# A nanobody against a Parasphingorhabdus DNA transformation protein

The nanobody covers a patch of a DNA transformation protein from Parasphingorhabdus where two helices meet short strands and their adjoining loops. Nonpolar side chains lie among charged ones across this surface.

Target sequence, possibly a single domain: MPVSAEYKEFLQELFEPLGRIKTKSMFGVDGVFMKLPDGDLMFGLIADETLYLKVDDTTRADFEAEDKRPFVYESKNGKQDVASYYELPEALYDEPDVFSDWARKAFDVALRAKKPKKKRKNKS

Starting nanobody: EVQLVESGGGLVQAGGSLRLFCAASGFTVSSSFMAWLRQAPGKRREWVALIYADGATFYADSVKDRFTISRDNAKNTVSLQMNSLKPEDTAIYFCARIDGVTEPLWGQGTQVTVSS

Predicted complex (target, then binder):
Amino acid sequence: MPVSAEYKEFLQELFEPLGRIKTKSMFGVDGVFMKLPDGDLMFGLIADETLYLKVDDTTRADFEAEDKRPFVYESKNGKQDVASYYELPEALYDEPDVFSDWARKAFDVALRAKKPKKKRKNKS
Amino acid sequence: EVQLVESGGGLVQAGGSLRLFCAASGFTVSSSFMAWLRQAPGKRREWVALIYADGATFYADSVKDRFTISRDNAKNTVSLQMNSLKPEDTAIYFCARIDGVTEPLWGQGTQVTVSS
């Protein structure tokens, strides 16, 4: 289902301490991005008005301590776990300072995971 | 018009220090998500340091504890203090504004060369 404009606006307010976010529709979800000089960086996703944040081994335990699980994607091969995105604990929607800490860590995780792109010769 | 201009680069011996500056015009840096990036010869551009809109900072592992990003709201500048410089820090350094809504803005860059 499309993410409501109201939810997107709410998330923009919640993300304000980091900066303004961009959302883009993808395969039945919306990705949460920042634009970098060398391309957009996804660090979150939204499904069914639920925010998921990028995780790695440095942050996963925080989510698991709140009994949160990876985002599950339905594919032709059955359900697929997206192990790098975990559901935001519901309490954090009401705790802006704690939300900001988790959101910054998610962006930092995404930035560290960004693979170097090979330099391509562009026109002129 | 909206513009970023980097300065402060130069030649320095390993172990030395430099301070880079990024002057912004057409917008204010005081609550902007800003970054420094660098590109070494023959290498892809890599991020170096971030300063979030609220002032929190983050650094690439390779520069952590040696570099410091900061904003000077009165001068509308972002700076990068670089200490304990290594030859591996040799690169063109770029200042950037990060934003989800508008296209990213970056400057022409300033060359830093660290000799052994």

Numbering is sequential along each chain and follows no antibody scheme. Every structure and binding outcome here comes from prediction, and none from experiment. Each mutant is made from the running best and compared with it.

## The CDR2 flank and CDR3

The first edit, F58V, shrinks a CDR2 ring that rests against the target's helical Asp108. The modelled interface deteriorates. Valine still touches Asp108, but the binder's Tyr52 loses its hydrogen bond to that residue, so a side chain this short may support its neighbours poorly.

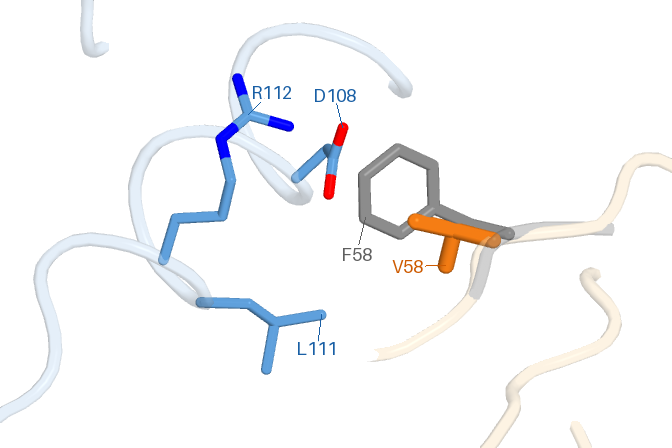
F58V near the target's Asp108, Leu111 and Arg112, with the old side chain gray, the new one orange and target residues blue. Here and below, any dashes link polar atoms that lie close in one sampled model; the text goes by what most predictions agree on, which may be fewer bonds.

A96L enlarges a CDR3 alanine that only grazes the target's loop residue Pro37. Here too the modelled interface deteriorates. Leucine reaches the proline, but CDR2 loses backbone hydrogen bonds to the target's Pro17 and Leu18. The local gain may come at the cost of shifting the binder.

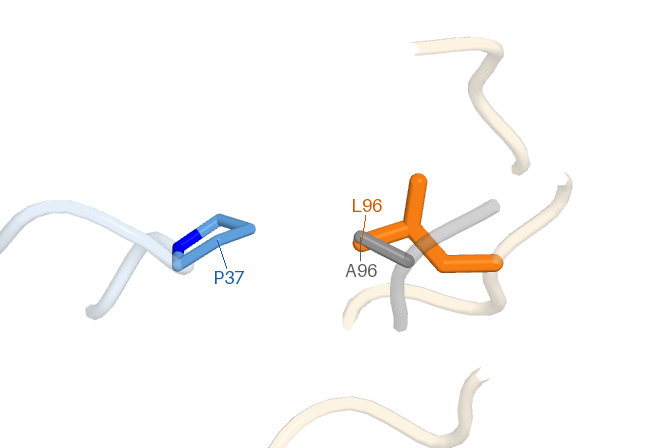
A96L beside the target's Pro37.

D99Y replaces a CDR3 aspartate that forms a salt bridge with the target's Arg20 and a backbone bond with its Lys35. The modelled interface deteriorates with this edit. Tyrosine makes neither bond and hardly meets Arg20, suggesting that the negative charge matters.

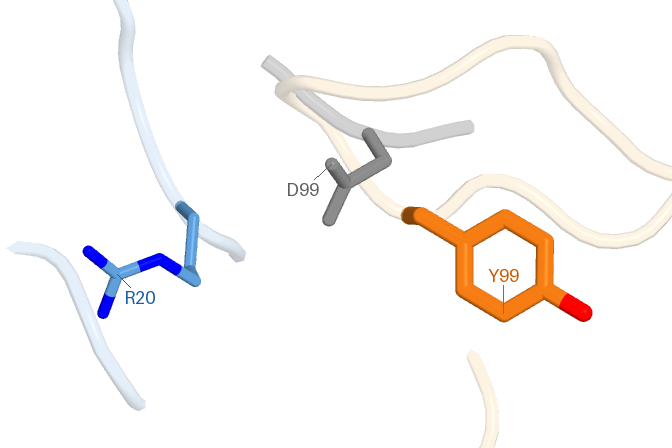
D99Y beside the target's Arg20.

## Around the target's Phe107

One mutant combines F33L, Y52F and F58L. Beforehand, Phe33 in CDR1 lies against the target's Met34 and Phe107, and Phe58 against its Asp108. Tyr52 in CDR2 contacts the target's Leu18, Arg104 and Phe107, and hydrogen-bonds to Asp108 and the Arg104 backbone.

The modelled interface improves, and this mutant becomes the running best. Phe52 keeps the packing without the hydrogen bonds, Leu58 still meets Asp108, and Leu33 makes only glancing contacts. CDR3 gains backbone bonds to the target's Arg20 and Lys35 while CDR2 loses some. No single edit can take the credit.

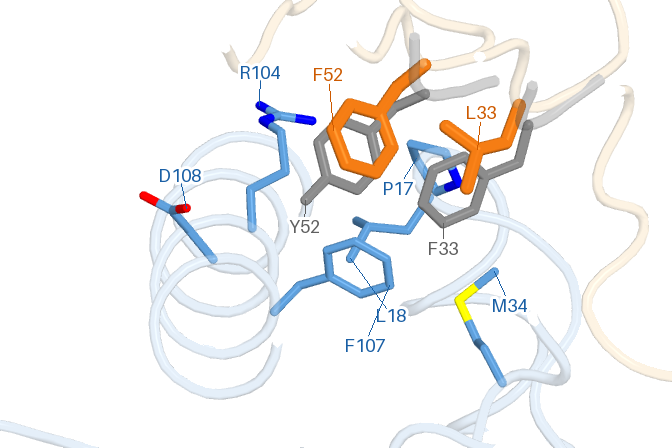
Y52F and F33L among the target's Leu18, Met34, Arg104, Phe107 and Asp108.

In CDR3, I98M, G100Y and T102Q come together. Ile98 sits against the target's Leu36 and Pro37, Gly100 bonds to the backbone of its Lys35, and Thr102 brushes that lysine. The modelled interface deteriorates sharply, and no reliable pose emerges. Glycine permits backbone shapes that other residues resist, so its loss is one possible cause among the three.

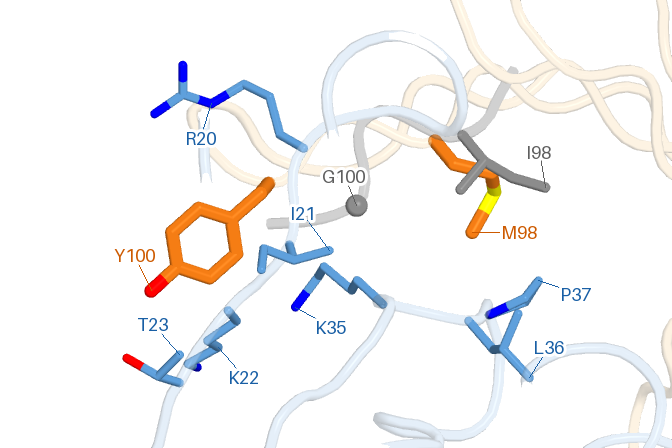
G100Y and I98M near the target's Arg20, Lys35, Leu36 and Pro37.

F52L removes the ring that contacts the target's Leu18, Arg104 and Phe107. A steep deterioration of the modelled interface follows. Leucine keeps the first two contacts but misses Phe107, and the framework's Trp47 loses the target's Leu36 and Asp38. A ring seems necessary to span this site.

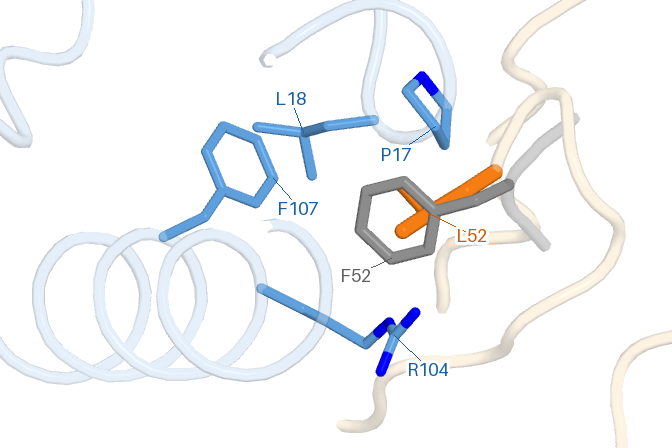
F52L among the target's Pro17, Leu18, Arg104 and Phe107.

F52Y, A53S and D54Y change that ring and its CDR2 neighbours: Ala53, which skims the target's Pro17, and Asp54, which pairs with its Arg104. The modelled interface deteriorates greatly. Tyr52 regains the bond to Asp108, Ser53 bonds to the Pro17 backbone and Tyr54 leans on that proline. However, the salt bridge disappears, as do several contacts of the binder's Trp47. These losses may outweigh the new bonds, though the edits cannot be judged separately.

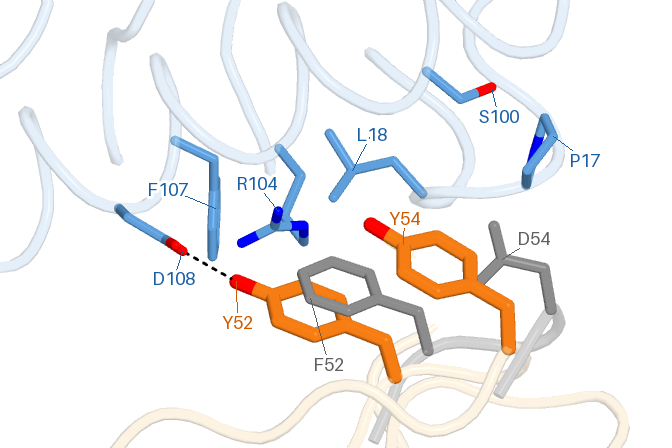
F52Y and D54Y near the target's Pro17, Arg104, Phe107 and Asp108.

## CDR3 and neighbouring CDR1

A96I revisits the alanine at the fringe of the target's Pro37. The modelled interface improves, and the edit is carried forward. Isoleucine scarcely touches the proline either, so contacts do not explain the gain. It branches closer to the backbone than leucine and may suit the base of CDR3 better, although leucine was tried in an earlier design.

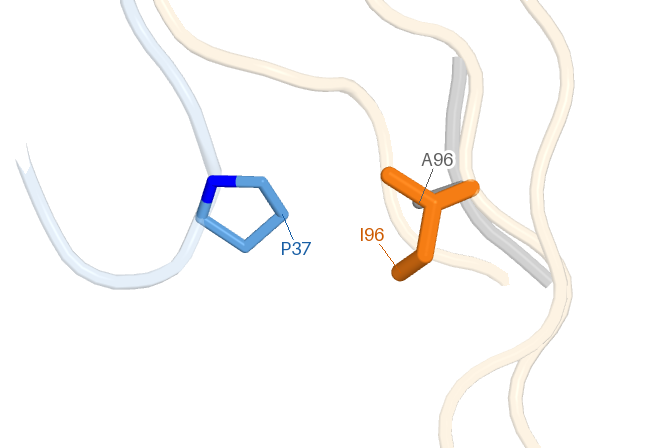
A96I beside the target's Pro37.

D99Q neutralises the aspartate that now holds the target's Arg20 through both a salt bridge and a backbone bond. The modelled interface deteriorates. Glutamine keeps only the backbone bond. As with tyrosine, the missing charge is the likely reason.

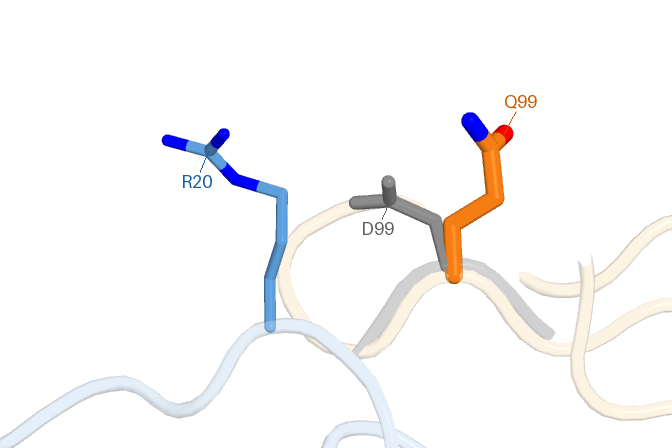
D99Q beside the target's Arg20.

L33D alters the CDR1 leucine in light contact with the target's Leu18, Met34 and Phe107. The modelled interface deteriorates severely, leaving the binder without a trustworthy placement. A carboxylate among these nonpolar groups would probably give up water without finding a partner.

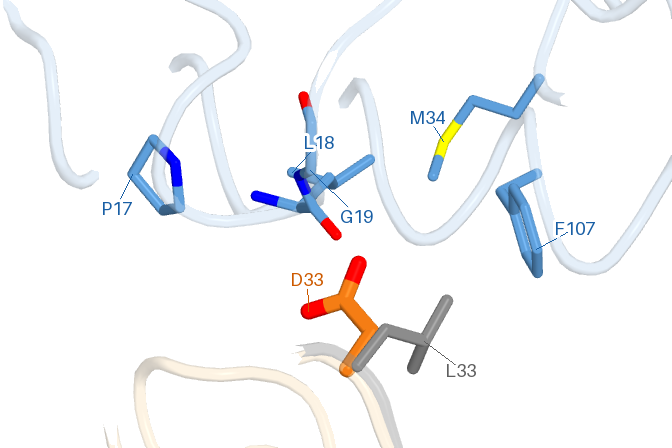
L33D, overlaid on the pose of the running best, near the target's Leu18, Met34 and Phe107.

P104M replaces a CDR3 proline nestled against the target's Lys35, Leu36 and Pro37. The result is a large deterioration of the modelled interface. Methionine touches the same residues, yet the binder's Asp99 and Gly100 lose backbone bonds to the target. Proline's rigidity may hold the loop in shape.

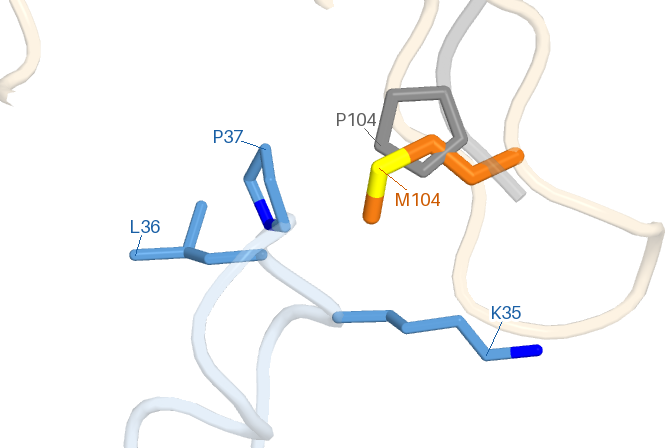
P104M against the target's Lys35, Leu36 and Pro37.

## CDR2 along the target's helices

L58R puts a positive charge where leucine contacts the target's Phe107 and Asp108. The modelled interface deteriorates steeply. Arginine pairs with Asp108 but also approaches the target's Arg104, and the framework's Asp61 loses its salt bridge to the target's Arg112. Repulsion and lost contacts plausibly outweigh the new pair.

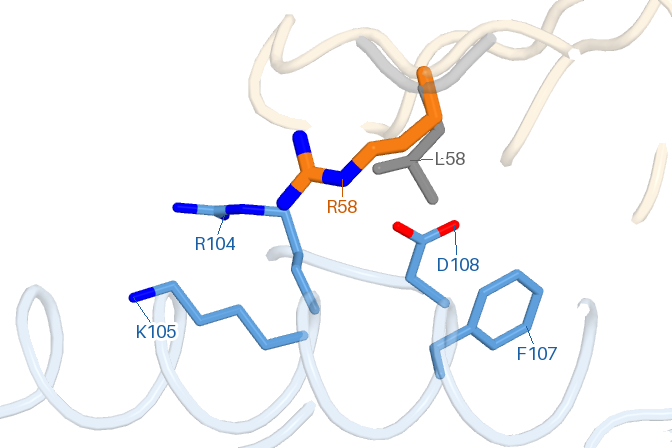
L58R near the target's Arg104, Phe107 and Asp108.

L58Y places a polar ring at the same site, beside the target's Phe107 and Asp108. The modelled interface deteriorates again, though less. Tyrosine touches only Asp108. Together with the valine and arginine results, this suggests a preference for a nonpolar side chain of leucine's reach.

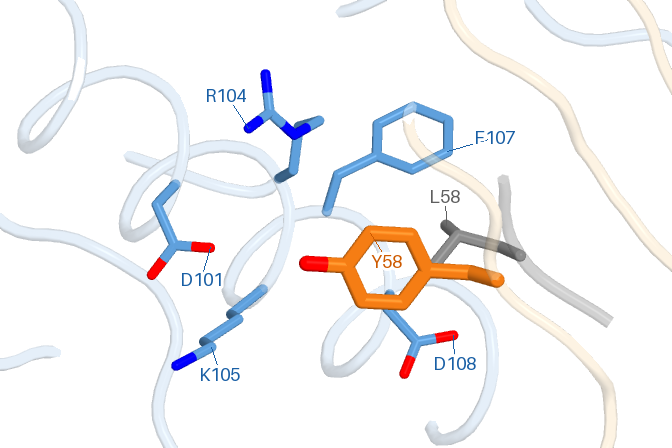
L58Y near the target's Arg104, Phe107 and Asp108.

L50R changes another CDR2 leucine lying on the target's Phe107. The modelled interface deteriorates by a wide margin. Arginine pairs with the target's Asp108 and meets its Leu111 but leaves Phe107, while the binder also loses contacts with the target's Pro37 and Arg112. Once more, a new salt bridge seems poor compensation for disturbed packing.

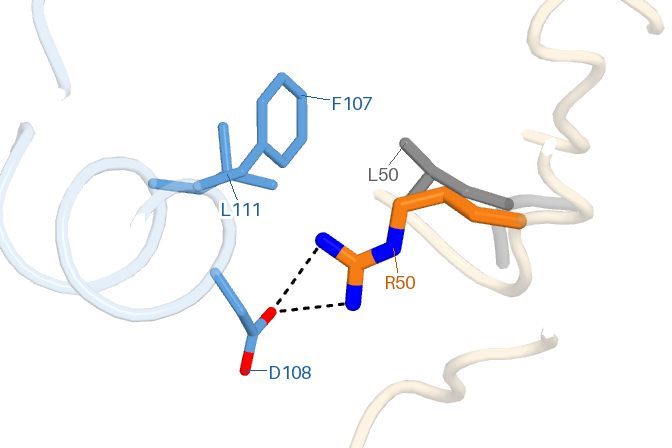
L50R near the target's Phe107, Asp108 and Leu111.

A53I enlarges the alanine just within reach of the target's Pro17. The modelled interface improves, making this mutant the running best. Isoleucine covers the target's Pro17, Leu18 and Gly19, and both it and the binder's Asp54 form backbone bonds to Pro17. Filling this space probably steadies CDR2, enough to offset a lost backbone bond at the binder's Asp99.

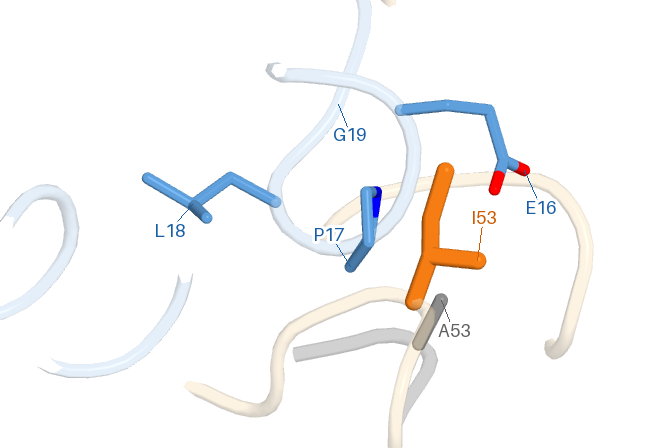
A53I against the target's Glu16, Pro17, Leu18 and Gly19.

F52L is now tried beside Ile53, with the ring still contacting the target's Leu18, Arg104 and Phe107. The modelled interface deteriorates, less severely than before. Leucine again misses Phe107, and the binder's Asp54 loses its salt bridge to Arg104. New contacts from the binder's Leu33 and Leu50 may partly compensate.

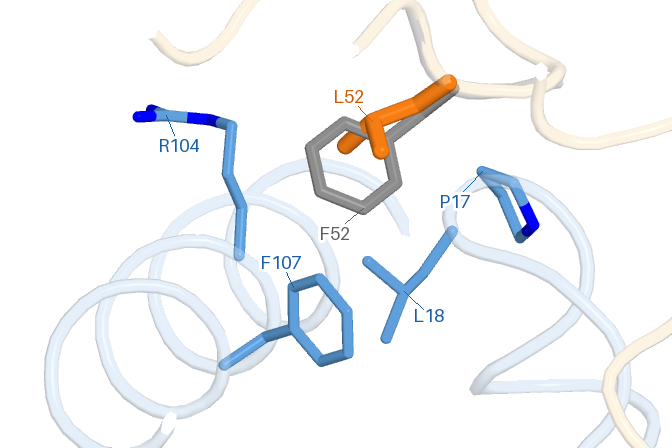
F52L near the target's Pro17, Leu18, Arg104 and Phe107.

## The strands around Met34 and Lys35

G100D, T102V and E103Y change CDR3 residues that all face the target's Lys35: Gly100 bonds to its backbone, Thr102 grazes it and Glu103 forms a salt bridge with it. The modelled interface deteriorates drastically, with no dependable pose. Losing the glycine or the charge pair could be responsible, but neither is tested alone.

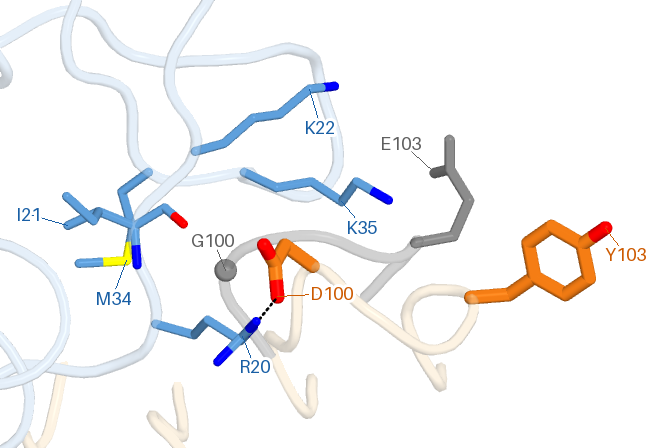
G100D and E103Y near the target's Arg20, Lys22, Met34 and Lys35.

L33F restores the original ring where leucine lightly touches the target's Leu18, Met34 and Phe107. The modelled interface is essentially unchanged, so leucine stays. Phenylalanine sits more closely against Met34 and Phe107, but the binder's Ile98 loses the target's Pro37. Either nonpolar residue appears acceptable.

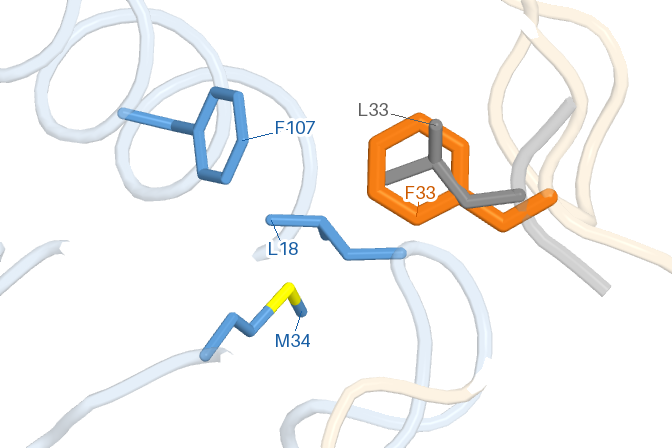
L33F among the target's Leu18, Met34 and Phe107.

## The whole interface

The best design overall carries F33L, Y52F, A53I, F58L and A96I. Its modelled interface is greatly improved over the start and is predicted with confidence.

Final nanobody: EVQLVESGGGLVQAGGSLRLFCAASGFTVSSSLMAWLRQAPGKRREWVALIFIDGATLYADSVKDRFTISRDNAKNTVSLQMNSLKPEDTAIYFCIRIDGVTEPLWGQGTQVTVSS

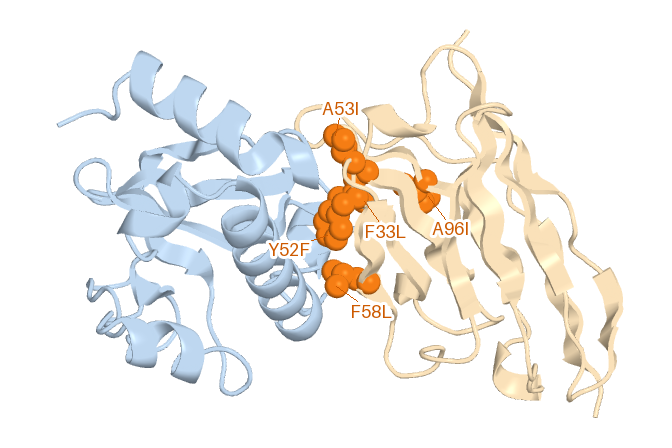
The final complex, with the target pale blue, the binder pale orange and side chains that differ from the start as orange spheres.

The predictions favor nonpolar cover for the target's Pro17, Leu18 and Phe107: an aromatic ring at binder position 52, isoleucine at 53, leucine at 50 and 58, and leucine or phenylalanine at 33. Around the target's Leu36 and Pro37, they favor Pro104 and Ile96 in CDR3, alongside the retained Ile98 and the framework's Leu37, Trp47 and Trp106.

Acidic binder residues meet the target's positive charges. Asp99 with Arg20 is the best-supported pair, while Asp54 with Arg104, Glu103 with Lys35 and Asp61 with Arg112 are present but never edited alone. The predictions argue against charge at binder positions 33, 50 and 58, even where arginine can reach the target's Asp108, and against replacing Pro104 or rebuilding the CDR3 turn around Gly100.